The target is a thioesterase from Actinomycetes. Its site consists of an exposed β-strand edge and the helix lying beside it.

Target sequence: MKAIEHVDVYFDDLDLMGIMHNARYAVLIERAITAYWIRRGFPFDSSRGLLAVAEFTITYRVPVTRLGPLGVEFWVDRLGRSSCVYGYRVVSPDETVHAYGTRVMINLDPLTRRPAPWPDETREVAEGLLLPVEEPAHQG

Starting minibinder, 68 residues: SNGDIIFVRVLRFSGKEIKKRLTVKGAKRYIHSIEGWDEIKELTVTVKFARDISSARYNAILEFLLSN

Structure prediction before any mutation:
């Protein structure tokens, strides 16, 4: 199931021309996904595990130029033993898609720094975010 | 950034599409050489890390690539 988290755009998110800084999107996307997990009792601190980013992809389409509410939609495209591939879209209230992409996370054992399986309770929440397989965007 | 791979895709409204596989330094040079920004429909940047890194570091790479 797809989730949505809302963030607010402030003046310091925009450049002198009134356009959101390109690097700001990644910050807002990360914060939105993190807020989802915190609200479900998973605040992720360094004593409990180590999350790493293996890959980040962003496609910029339409600049964000308005203050106020902005939606971050996200889901899980693929859930591996120690990995999670998020898909995401940055959308305004008028349904304009500003950006979209993927974010690849790896769960690491904090002692060995090697990939480690997701804890069962973490995996269960992530499974609730799996997108149904009827969108054949990868046909080729 | 040593060993990191950057993919850059530029899709223009004309339908022209250019894809590059670059180092971090090469990607910065390429992005800053792009002309006709108002004709770009989609700009795609992929950062593939040589080592798994914290979220703070990948934001810094995006700032390096995309800042003036």
């Amino acid at each position: 199931m797809k989730a949505i988290e809302h963030v607010d755009v402030y003046f310091d998110d925009l450049d002198l021309m009134g356009i959101m800084h390109n690097a700001r999107y990644a910050v807002l996307i990360e914060r939105a996904i993190t807020a989802y997990w915190i609200r479900r009792g998973f605040p992720f601190d360094s004593s409990r595990g180590l999350l790493a980013v293996a890959e980040f992809t962003i496609t910029y389409r339409v600049p964000v130029t308005r203050l106020g509410p902005l939606g971050v939609e996200f889901w899980v495209d693929r859930l591996g033993r120690s990995s999670c591939v998020y898909g995401y879209r940055v959308v305004s209230p008028d349904e304009t898609v500003h950006a979209y992409g993927t974010r690849v996370m790896i769960n690491l054992d904090p002692l060995t720094r090697r990939p480690a399986p997701w804890p069962d309770e973490t995996r269960e929440v992530a499974e609730g975010l799996l997108l149904p397989v009827e969108e054949p965007a990868h046909q080729g | 950034s040593n060993g990191d791979i950057i993919f850059v895709r530029v899709l223009r409204f004309s339908g022209k599409e250019i894809k590059k596989r670059l180092t971090v330094k090469g990607a910065k040079r390429y992005i800053h050489s792009i002309e006709g920004w108002d004709e770009i429909k989609e700009l795609t940047v992929t950062v593939k890390f040589a080592r798994d890194i914290s979220s703070a570091r990948y934001n810094a790479i995006l700032e390096f690539l995309l800042s003036n």

In the starting complex, the binder's third strand paired with the target strand running from A54 to Y60, while its second helix lay against the target helix carrying N22, A23 and E30. All structures and effects described here are computed predictions, so real binding may differ. Each round was compared with the baseline, meaning the best design up to that point, and every replacement was made in the binder.

## Round 1: E63Y

E63, on the binder's second helix, rested against target A23. The predicted verdict on E63Y was neutral, and the baseline stayed. The tyrosine touched target V27 as well as A23, but covering this extra nonpolar surface apparently added little.

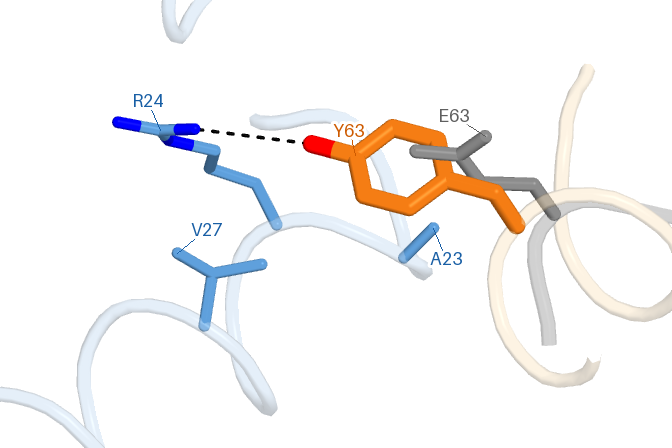
E63Y near target A23, R24 and V27, with the old side chain in gray, the new one in orange and target residues in blue. Here and below, any dashes link polar atoms that lie close in one sampled model; the discussion ignores those that don't recur across predictions.

## Round 2: L43K

Binder L43, on the third strand, shared a backbone hydrogen bond with target Y60 and lay against that residue. With L43K, modelled target engagement fell far below the baseline, and the replacement was dropped. The variant could not be placed reliably on the target. A charged lysine is probably a poor substitute for leucine in a greasy contact beside an aromatic ring.

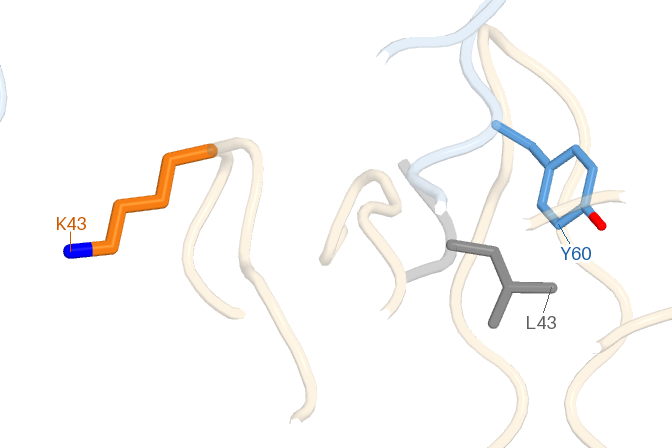
L43K laid onto the earlier design's pose, with target Y60.

## Round 3: R9Y

R9, on the binder's first strand, only grazed target T59 and Y100. The computed effect of R9Y was strongly unfavorable for binding, so arginine stayed.

The tyrosine made no consistent target contact. Nearby, binder E42 lost its contact with target T59 and its hydrogen bond to Y100, though it gained a backbone bond to Y60. Binder W37 and N59 also picked up contacts. R9 may help position E42, but the contacts alone do not explain so large a loss.

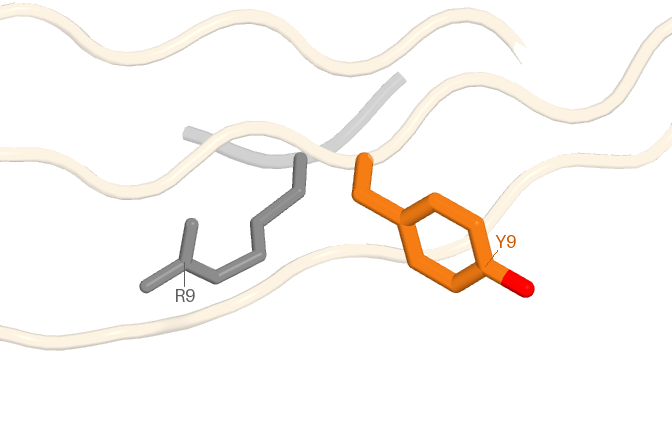
R9Y with the old binder laid onto the new pose and no target residue near enough to draw.

## Round 4: K41E

Binder K41, on the third strand, held its positive charge close to that of target R61. K41E was estimated to leave binding about the same and was not kept. The glutamate turned a like-charge pairing into a salt bridge with R61. That sounds useful, but water may screen these charges enough that neither arrangement matters much.

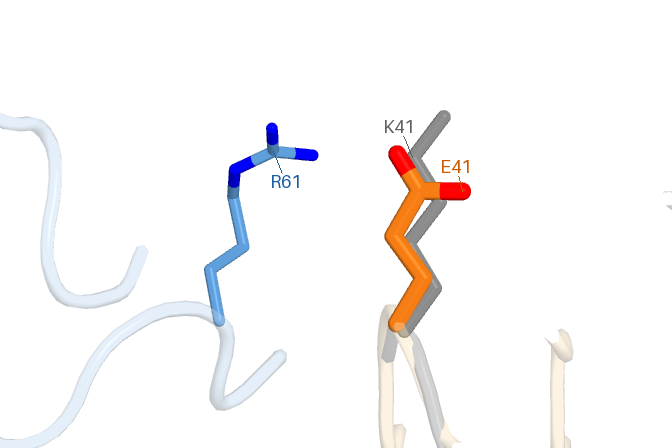
K41E beside target R61.

## Round 5: E42V

Binder E42 sat against target T59, R61 and Y100, forming a salt bridge with R61 and a hydrogen bond to Y100. For E42V, the predicted verdict was a large loss, and glutamate stayed.

Valine retained only the T59 contact. The binder also shifted, and its T44 and T46 lost their packing against target T59 and T57. The glutamate's polar bonds, which valine cannot make, probably anchored this end of the strand.

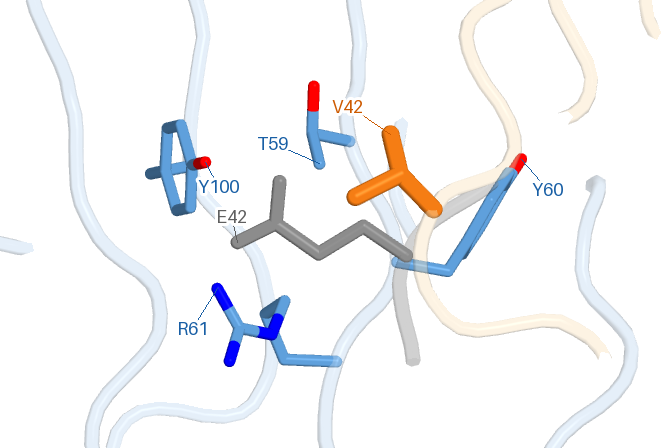
E42V with target T59, Y60, R61 and Y100.

## Round 6: E42W+E63L

This pair replaced binder E42, the partner of target R61 and Y100, and binder E63, which touched target A23. Expected engagement was sharply reduced relative to the baseline, and neither replacement was kept. No dependable bound arrangement emerged. Given E42V, losing the glutamate at 42 is the likelier cause, although E63L was not tested separately.

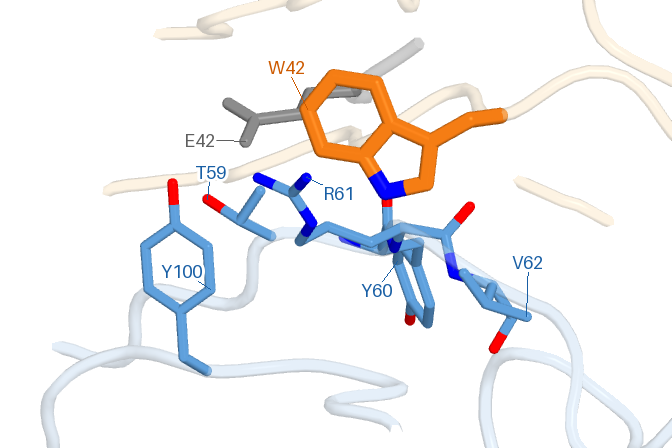
E42W laid onto the earlier design's pose, with target T59, Y60, R61, V62 and Y100.

## Round 7: V45Q

Binder V45 sat midway along the paired strand, its backbone hydrogen-bonded to that of target I58. V45Q was predicted to be highly unfavorable for binding and was discarded. The variant's position on the target was too uncertain to read contacts from. Valine is nonpolar and favors β-strands, so glutamine may have weakened the strand or put a polar group in a sheltered spot.

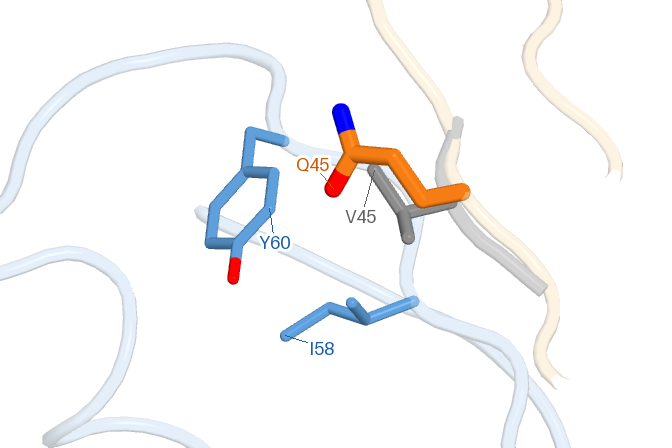
V45Q laid onto the earlier design's pose, with target I58 and Y60.

## Round 8: S55R

S55, on the binder's second helix, touched target E30 and hydrogen-bonded to it. S55R was estimated to boost binding, and this variant became the baseline.

The arginine formed a salt bridge with E30, and pairing that carboxylate with a full positive charge is the likely source of the gain. Farther along the helix, binder L66 traded target Y60 for A23, while binder E63 lost its A23 contact.

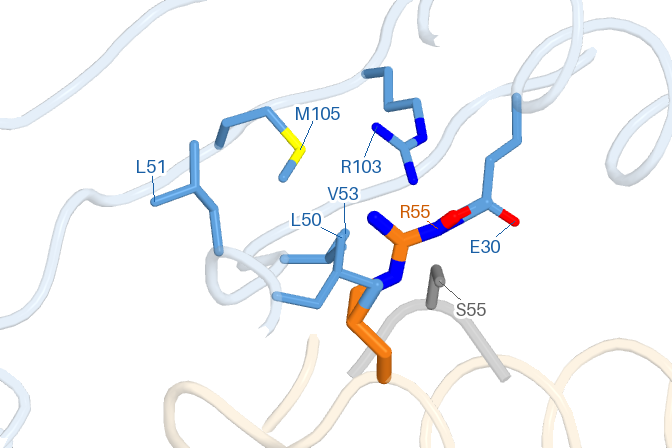
S55R with target E30, L50, L51, V53, R103 and M105.

## Round 9: Y58L+L66F

On the same helix, binder Y58 touched target V53 and hydrogen-bonded to R103, while binder L66 lay against target N22 and A23. The predicted verdict on Y58L+L66F was a gain, and both joined S55R in the baseline.

L58 gave up the hydrogen bond and settled against target F56, and F66 met target N22 and Y60. Binder R55 added a hydrogen bond to the backbone of target L51 and a contact with V53, and binder L62 reached target A23. The helix seems to have gained a better nonpolar fit, but the credit cannot be divided between the two replacements.

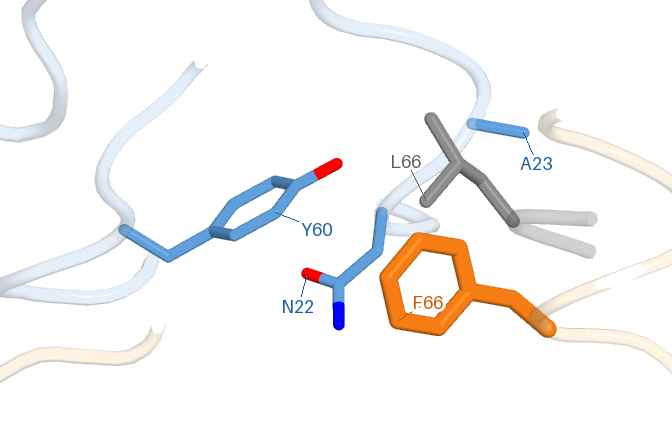
L66F with target N22, A23 and Y60.

## Round 10: V47Y

Binder V47, on the third strand, paired through its backbone with target F56. With V47Y, computed engagement was reduced, so valine stayed. The backbone bond survived and binder K48 and N59 gained contacts, but binder R55 lost touch with target V53. That contact alone is a weak explanation; the bulky, rigid tyrosine may simply have fitted poorly here.

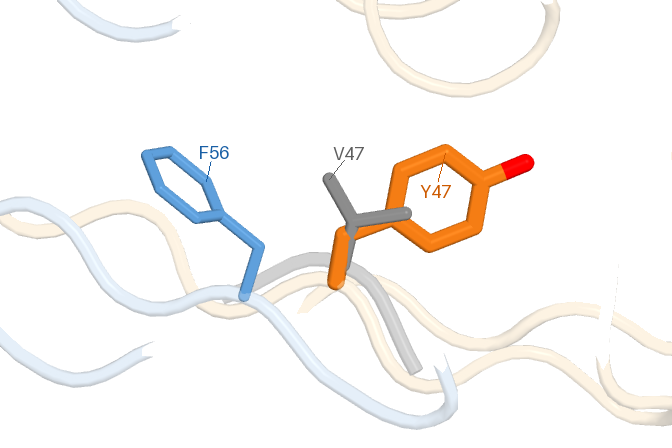
V47Y beside target F56.

## Round 11: V45I+V47I

Binder V45 and V47 made backbone hydrogen bonds to target I58 and F56, respectively. The modelled effect of V45I+V47I was neutral for binding, leaving the baseline unchanged. Both bonds persisted, while binder K48 gained a contact with target E55 and binder R55 lost the one with target V53. Isoleucine is nonpolar and β-branched like valine, which probably explains the tolerance.

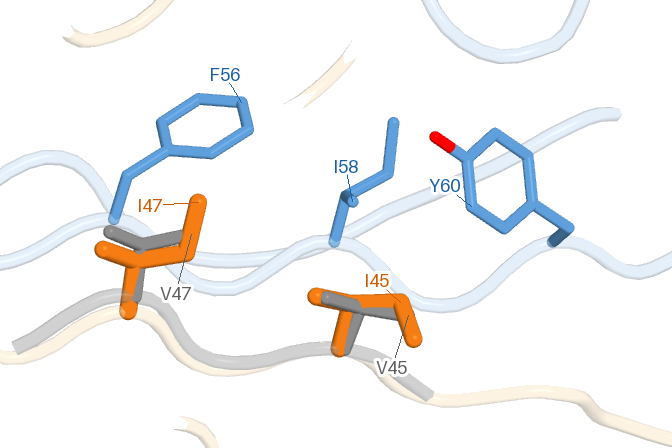
V45I+V47I with target F56, I58 and Y60.

## Round 12: V47M+N59G

Binder V47 paired with target F56, while N59, on the binder's second helix, only brushed target A26, V27 and E30. V47M+N59G was estimated to make little difference to binding and was not carried forward.

Methionine kept the backbone bond and also leaned on F56, and glycine scarcely reached target A23. Binder R55 lost its V53 contact on the target and swapped its hydrogen bond to L51 for packing. A flexible nonpolar chain seems acceptable at 47, though opposing effects could have cancelled.

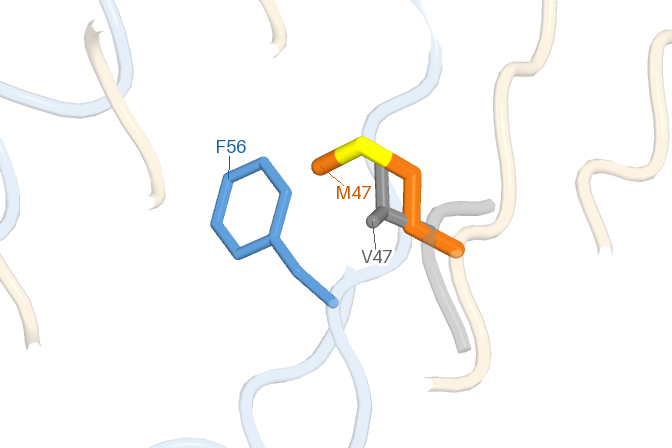
V47M beside target F56.

## Round 13: V45W+I53V

Binder V45 paired with target I58, and I53, in a binder loop, made glancing contact with target A52 and V53. The predicted verdict on V45W+I53V was a loss, and both were dropped.

Tryptophan kept the backbone bond and reached target Y60. The new valine made a backbone bond with target V53, which binder R55 no longer touched. The added contacts do not explain the decline. Crowding by tryptophan is plausible, but neither replacement was tested alone.

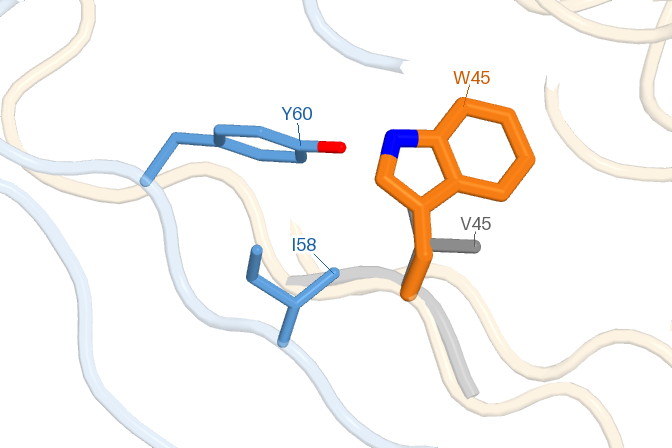
V45W with target I58 and Y60.

## Round 14: T46R

Binder T46, on the third strand, touched target E55 and T57 and hydrogen-bonded to T57. Expected engagement with T46R was comparable to the baseline, so threonine stayed. Arginine kept both neighbors and exchanged the hydrogen bond for a salt bridge with E55, apparently an even trade.

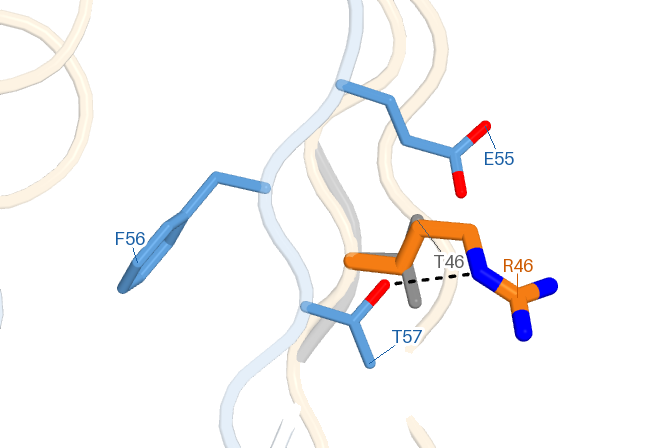
T46R with target E55, F56 and T57.

## Round 15: E42G+E63Q

Binder E42 still engaged target T59, R61 and Y100, and binder E63 lay against target A23. The computed effect of E42G+E63Q was very unfavorable for binding, and the pair was set aside.

Glycine lost all three contacts and only skimmed target Y60, whereas glutamine preserved the A23 contact. Together with E42V, this points to position 42 as the probable cause, without excluding a share for E63Q.

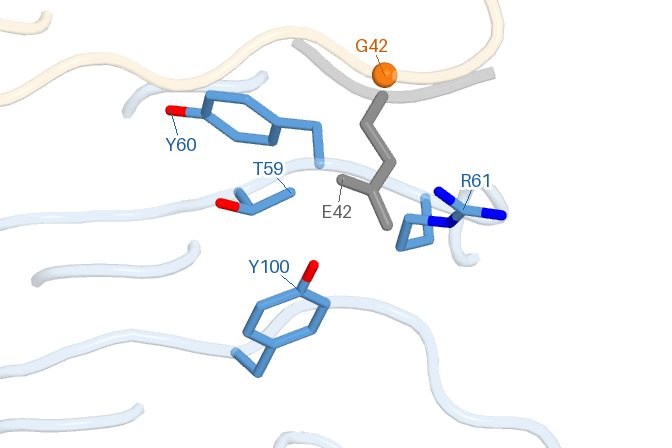
E42G with target T59, Y60, R61 and Y100.

## Round 16: K48M

K48, at the end of the binder's third strand, had only marginal contact with target A54 and E55. K48M was estimated to leave binding essentially unchanged and was not adopted. Methionine touched the same two residues just as lightly, suggesting that this side chain contributes little.

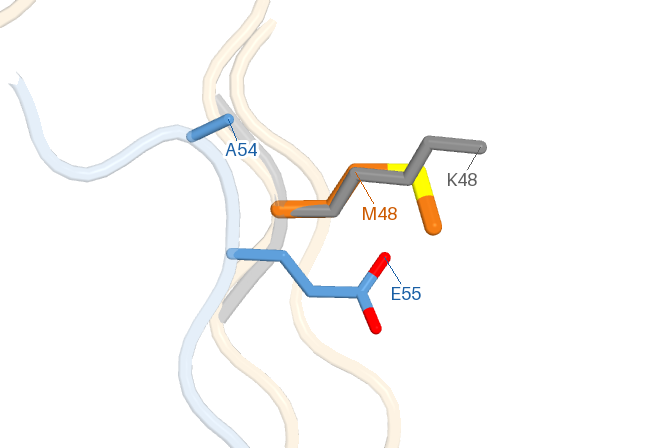
K48M with target A54 and E55.

## Round 17: K41Y+K48H

Binder K41 sat near the like-charged target R61, and binder K48 was on the fringe of target A54 and E55. For K41Y+K48H, the predicted verdict was neutral, and the baseline held. Tyrosine removed the like-charge pairing but hardly met target Y60 and R61, while histidine hydrogen-bonded to target E55. As with K41E and K48M, these positions seemed too peripheral to matter much.

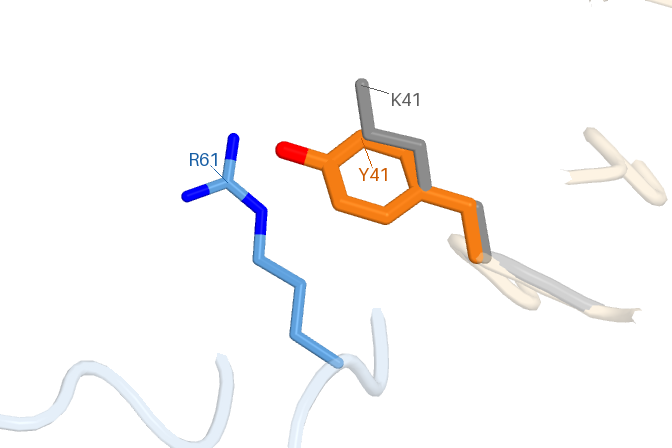
K41Y beside target R61.

## The best design and what the target favors

The best design was S55R+Y58L+L66F. Its predicted binding ranked far above that of the start, and its interface was modelled with confidence.

Final sequence: SNGDIIFVRVLRFSGKEIKKRLTVKGAKRYIHSIEGWDEIKELTVTVKFARDISRARLNAILEFLFSN

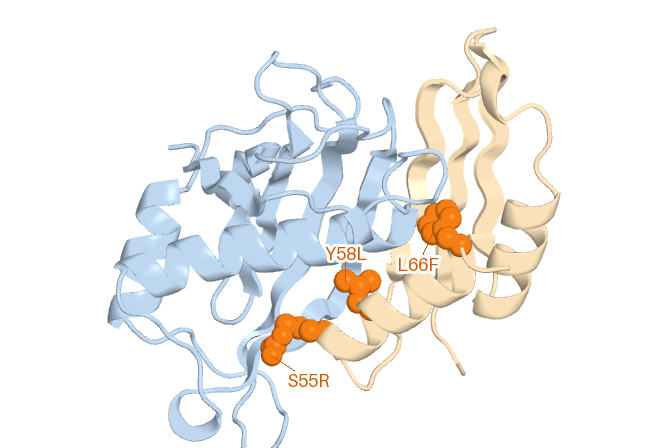
The whole final complex, with the target in pale blue, the binder in pale orange and the side chains that differ from the start as orange spheres.

The predictions favor a binder strand that pairs with the target's exposed edge, through backbone bonds from binder positions 43, 45, 47 and 49 to target Y60, I58, F56 and A54. On that strand they favor glutamate at 42, facing target R61 and Y100, and leucine at 43, against target Y60. Positions 45 and 47 suit modest nonpolar side chains such as valine or isoleucine.

On the binder helix, they favor arginine at 55 opposite target E30, followed by a nonpolar face. Leucine at 58 and phenylalanine at 66, tested only as a pair, join binder L62 in covering target F56, A23, N22 and Y60.

The predictions argue against removing binder E42, placing lysine at 43 or glutamine at 45, and putting large aromatics at 47 or, less certainly, 45. Binder R9 also looks worth keeping despite its slight contact. Extra contacts from binder positions 41, 46, 48 and 63 brought no expected gain in binding, even when they included a new salt bridge.